# Engineering an antibody Fv against the Veg protein

A site built largely from β-strands and loops poses a mixed chemical problem: a binder must cover nonpolar side chains while finding hydrogen-bond partners for the backbone and polar groups it buries. Here the site lay on the Veg protein from Eubacteriales. All structures and outcomes were computed rather than measured, each mutant being judged by how its predicted interface compared with that of the current lead, the best design so far.

Target sequence: MQQADIHKVRASVYQQCGRKVLIQLDRGRNKVDIQEGVIQNAYPSVFTILVNDEQEENPPQLLSFSYSDIITRDIRMKLC

Starting Fv: VH: QVQLQQSGPRLVRPSQTLSLTCAISGDSVSSRRIPKSWIRQSPSRGLEWLGRTYYLLSWINEYAVSVKSRITVNPDTSRNQFTLQLNSVTPEDTALYYCARAGNPYHPDYLAYWGQGTLVTVSS VL: QSALTQPASVSGSPGQSITISCTGTSSNIGLLNTVTWYQQHPDKAPKVLLYYVSYRSSGVSSRFSGSKSGNTASLTISGLQAEDQADYHCSSFPIGGAIVFGGGTKLTVL

Numbering is sequential along each chain. Binder residues are marked VH or VL, and unmarked residues belong to the target.

1. VL L31W ranked lower than the starting design and was discarded. The CDR-L1 leucine had only grazed target G18 and V38, and with tryptophan the complex could not be modelled reliably. The large indole ring may have lacked room.

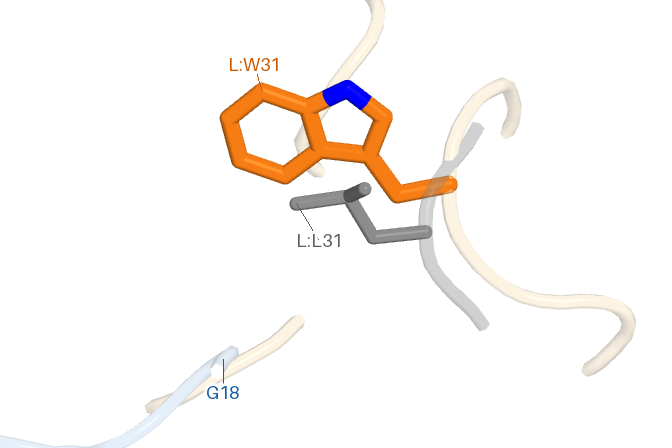
VL L31W near target G18, with the old side chain in gray, the new one in orange and the target in blue. In every panel, a dashed line is a polar contact in that particular model; the text goes by what most predictions agree on, which may be fewer bonds.

2. VH L57V left predicted binding essentially unchanged, and leucine was retained. This CDR-H2 residue had rested against target S66, whereas the shorter valine made no consistent contact. That packing apparently contributed little.

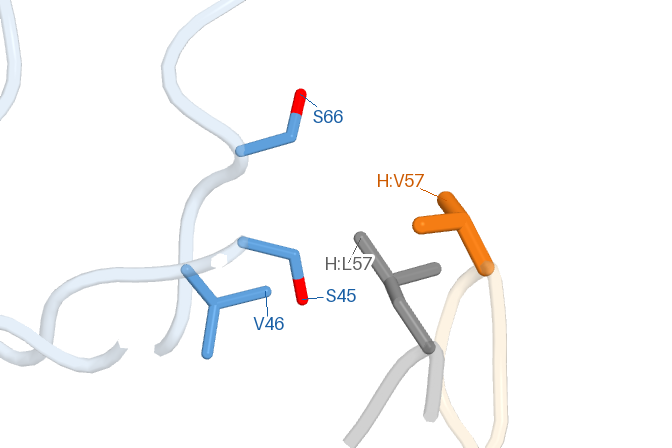
VH L57V beside target S45, V46 and S66.

3. With VL Y55I + VL G97Q, the modelled interface deteriorated, and neither mutation was kept. The CDR-L2 tyrosine had lain along target N58, P59 and P60, hydrogen-bonding to the N58 backbone, while the backbone of the CDR-L3 glycine had bonded to N41. The mutant's placement was uncertain. Loss of the ring, crowding at the glycine position, or both could have been responsible.

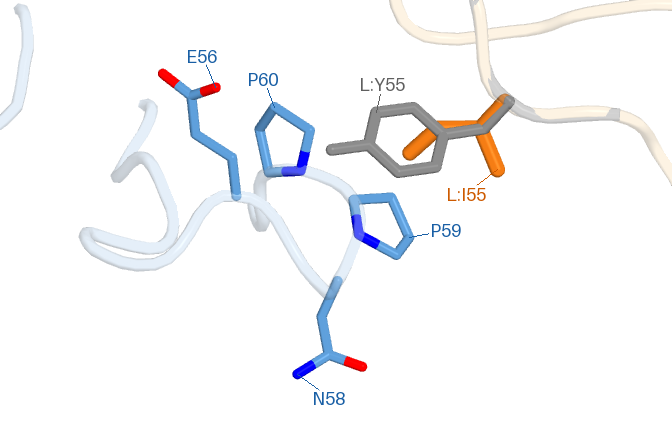
VL Y55I with target E56, N58, P59 and P60.

4. VH R32T ranked about level with the starting design, which remained the current lead. Neither side chain at this CDR-H1 position engaged the target consistently, so removing the charge probably mattered little to the interface.

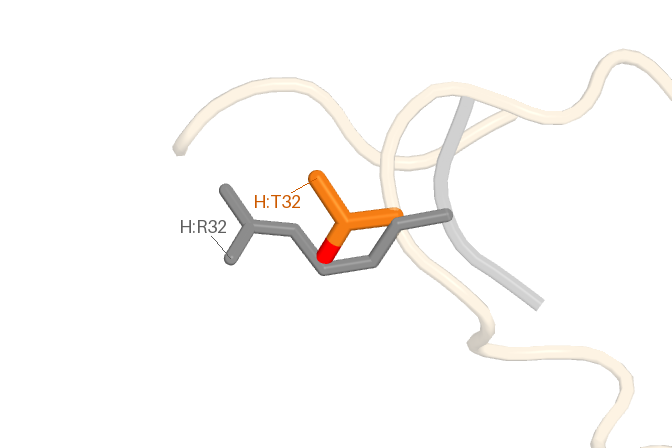
VH R32T, with no target residue near enough to be shown.

5. VH D109H + VL G96L greatly improved predicted binding and became the current lead. In CDR-L3, leucine preserved the glycine's backbone-to-backbone hydrogen bond with target Q40 and added packing against C17 and the helix residue Y14. In CDR-H3, neither aspartate nor its replacement made a lasting contact, and nearby VH H107 lost its bond to the P60 backbone. Burial of nonpolar surface by leucine was a plausible explanation, but this mutant alone could not separate the two mutations.

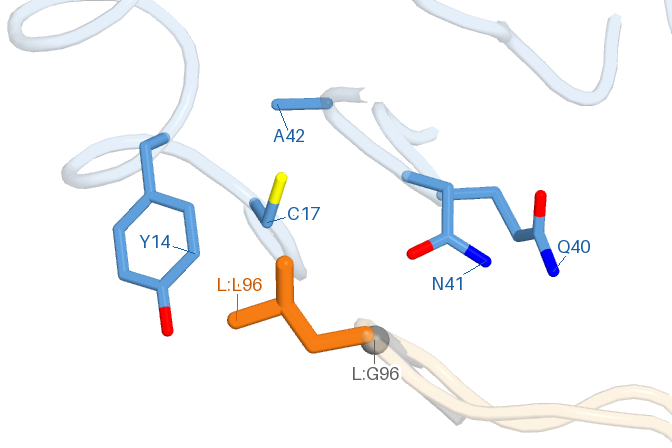
VL G96L among target Y14, C17, Q40, N41 and A42.

6. VL Y51W + VL G97A ranked lower and was set aside. The framework tryptophan met target P59 just as tyrosine had. With alanine, the backbone hydrogen bond shifted from N41 to Q40, and VH H107 regained its bond to P60. The added methyl group may have displaced CDR-L3, although a cost from the bulkier tryptophan could not be excluded.

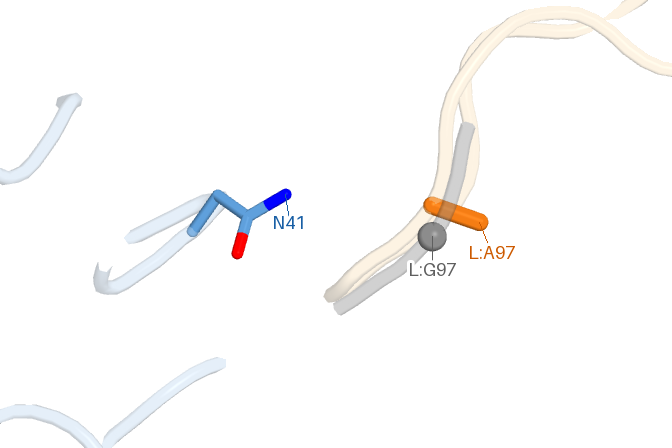
VL G97A next to target N41.

7. The reversion VL L96G reduced predicted binding, so leucine stayed. Glycine kept the backbone bond with target Q40 but gave up Y14 and C17. Elsewhere, VL Y52 parted from L50, VL F93 from L62 and VL P94 from Q40, and new hydrogen bonds from VH H107 and VH H109 did not compensate. Because VH H109 was still present, this comparison isolated a benefit of the leucine, which probably both covered a nonpolar patch and steadied neighbouring contacts.

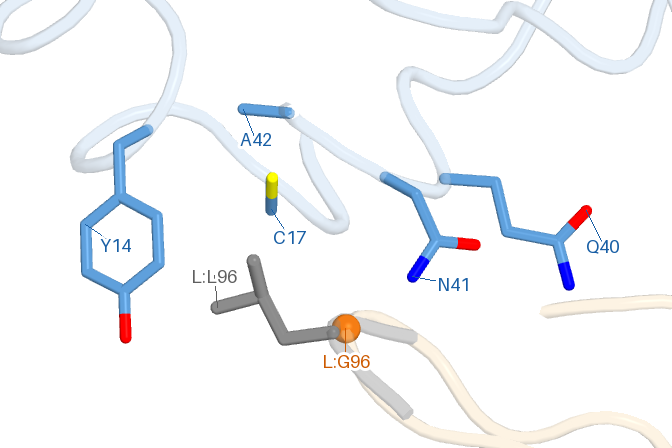
VL L96G among target Y14, C17, Q40, N41 and A42.

8. VH R33H + VL I95N made the modelled interface deteriorate sharply, and the pair was rejected. The CDR-H1 arginine had no regular partner, whereas the CDR-L3 isoleucine had packed against target C17 and G18. No dependable arrangement emerged for the mutant, but the earlier contacts made the isoleucine the likelier loss.

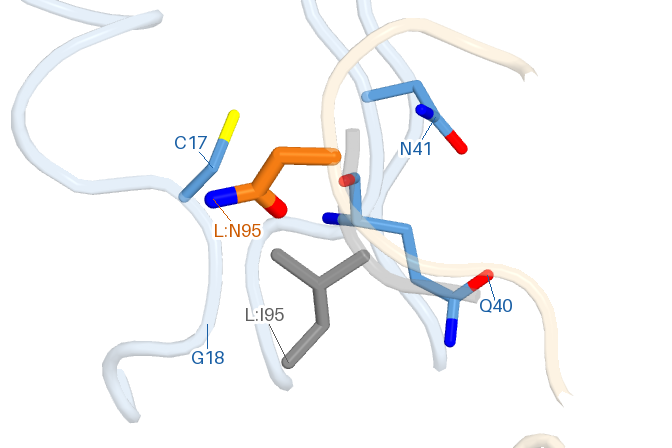
VL I95N near target C17, G18, Q40 and N41.

9. VL I95N alone also ranked far lower, again without a reliable model, and isoleucine was kept. This mutation was therefore sufficient for a large loss. Asparagine is not much smaller than isoleucine, but its amide is costly to remove from water, and the surface at target C17 and G18 presumably offered little in return.

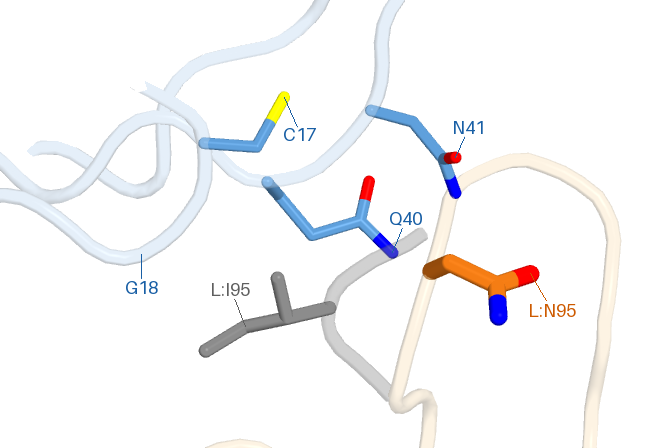
The single mutation VL I95N with target C17, G18, Q40 and N41.

10. For VL L32V + VL P94Y, predicted binding was greatly reduced, and the current lead stood. The CDR-L1 leucine had spanned target strand residues V38, Q40 and L50, and the CDR-L3 proline had hydrogen-bonded to Q40 through its backbone. The mutant could not be positioned with confidence. Valine may have been too short, or the loop may have needed proline's rigidity.

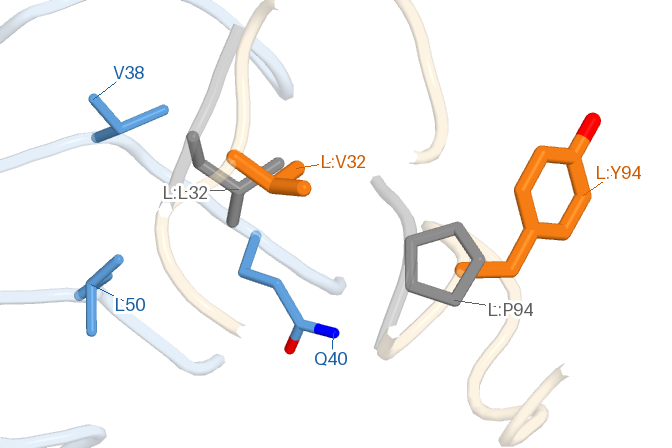
VL L32V + VL P94Y with target V38, Q40 and L50.

11. VL S54K ranked higher and was carried forward. Serine at this CDR-L2 position had made no persistent contact, but lysine formed a salt bridge with target E56. Its length and positive charge evidently suited an acidic loop residue that serine had left unengaged.

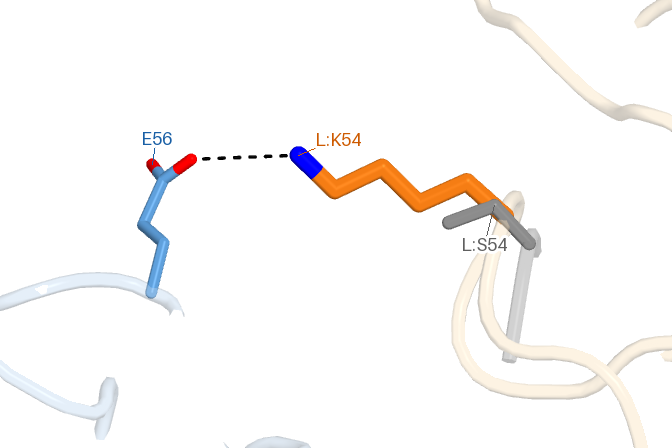
VL S54K and target E56.

12. VH L56F + VL L96I ranked far below the current lead and was dropped. The CDR-H2 leucine had touched target V46, and the CDR-L3 leucine had covered Y14 and C17 while bonding to the Q40 backbone. Without a trustworthy model, the cause remained open: phenylalanine may have been too bulky, or β-branched isoleucine may have fitted poorly beside that backbone bond.

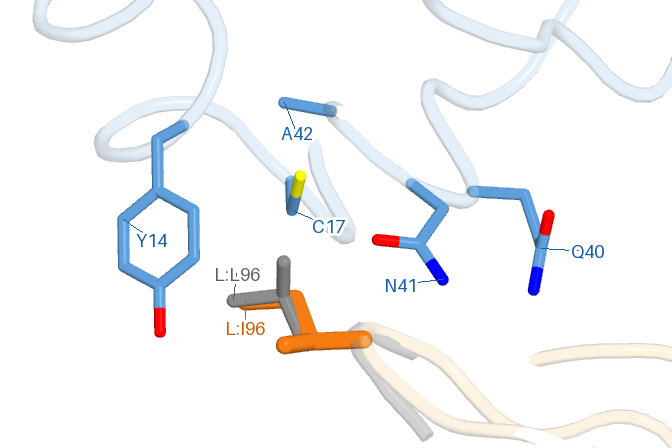
VL L96I among target Y14, C17, Q40, N41 and A42.

13. With VH Y54F + VH H107Q, the modelled interface improved, and both mutations were adopted. The CDR-H2 tyrosine, originally hydrogen-bonded to target Y43, had no stable contact by this stage, whereas phenylalanine packed against Y43. In CDR-H3, glutamine exchanged histidine's packing on Q61 for a hydrogen bond to the P60 backbone. VH R52 also bonded to Y43, and VH H109 engaged Q40 and L62, although some packing on P59, P60 and L63 was lost. Shedding an unused hydroxyl and adding a flexible hydrogen-bond donor could each have helped, but neither was tested alone.

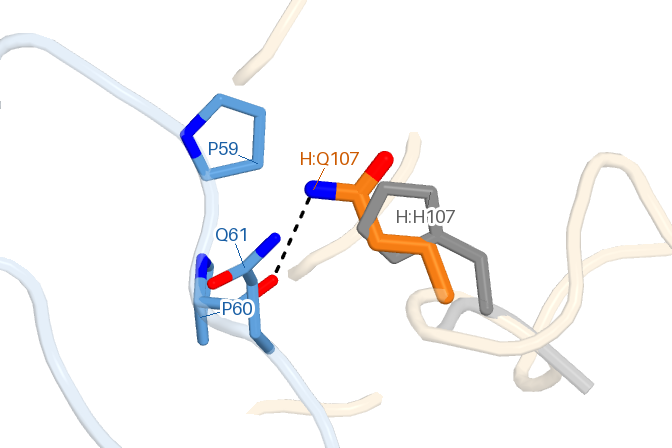
VH H107Q beside target P59, P60 and Q61.

14. VL Y52M + VL G97P severely reduced predicted binding and was not retained. In CDR-L2, methionine kept the tyrosine's contact with target P60 but lost L50. Proline, which has no backbone NH, lost the glycine's hydrogen bond and merely brushed N41. Either loss might have outweighed a new bond from the VL F93 backbone to Q40.

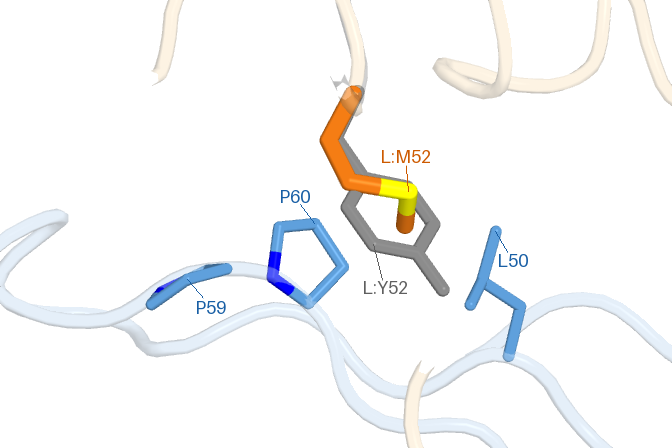
VL Y52M with target L50, P59 and P60.

15. VH L57R made no appreciable difference to the ranking, so the current lead was kept. Arginine maintained the packing that leucine now made on target V46 and S66 and added a salt bridge to D69, while VH S58 gained a hydrogen bond to S45. These contacts did not explain the lack of improvement. The cost of desolvating and ordering arginine may have cancelled them.

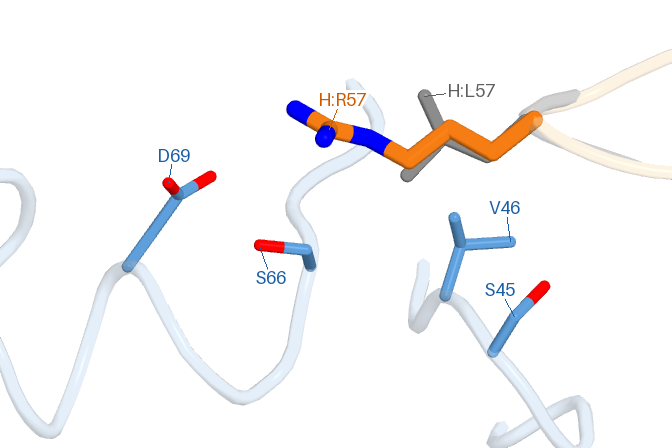
VH L57R near target S45, V46, S66 and D69.

The best design was mutant 13, which ranked far higher than the start and carried VH Y54F + VH H107Q + VH D109H + VL S54K + VL G96L.

Final Fv: VH: QVQLQQSGPRLVRPSQTLSLTCAISGDSVSSRRIPKSWIRQSPSRGLEWLGRTFYLLSWINEYAVSVKSRITVNPDTSRNQFTLQLNSVTPEDTALYYCARAGNPYQPHYLAYWGQGTLVTVSS VL: QSALTQPASVSGSPGQSITISCTGTSSNIGLLNTVTWYQQHPDKAPKVLLYYVKYRSSGVSSRFSGSKSGNTASLTISGLQAEDQADYHCSSFPILGAIVFGGGTKLTVL

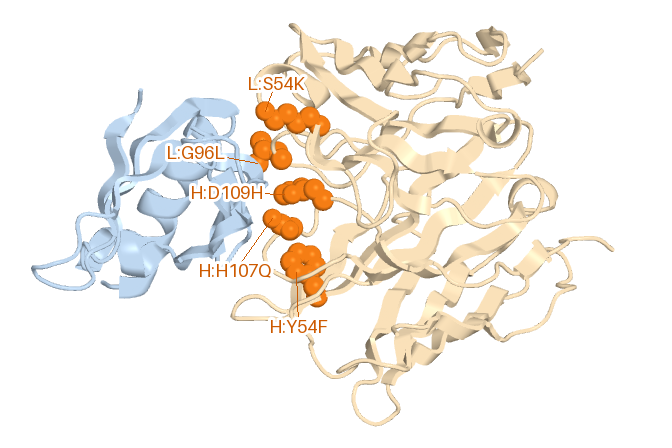
The final complex, with the target in pale blue, the binder in pale orange and the mutated side chains as orange spheres.

Overall, the predictions favored nonpolar side chains over target Y14, C17 and G18, namely isoleucine at VL 95 and leucine at VL 96, together with lysine at VL 54 opposite E56. Single mutations supported each choice. Paired mutations suggested, less securely, keeping leucine at VL 32 and tyrosines at VL 52 and VL 55 against the strands and proline-containing loop, with VL P94 and VL G97 presenting their backbones to Q40 and N41. On the heavy chain, the preferred model surrounded Y43 with aromatic VH F54 and the hydrogen-bonding VH R52 and VH E62, while VH Y106 and VH Q107 bonded to the target backbone at L62 and P60. VH 32 and VH 57 tolerated the changes tried without benefit. The predictions disfavored tryptophan at VL 31, polar asparagine at VL 95, removal of the VL 96 side chain, and every pair that replaced VL G97.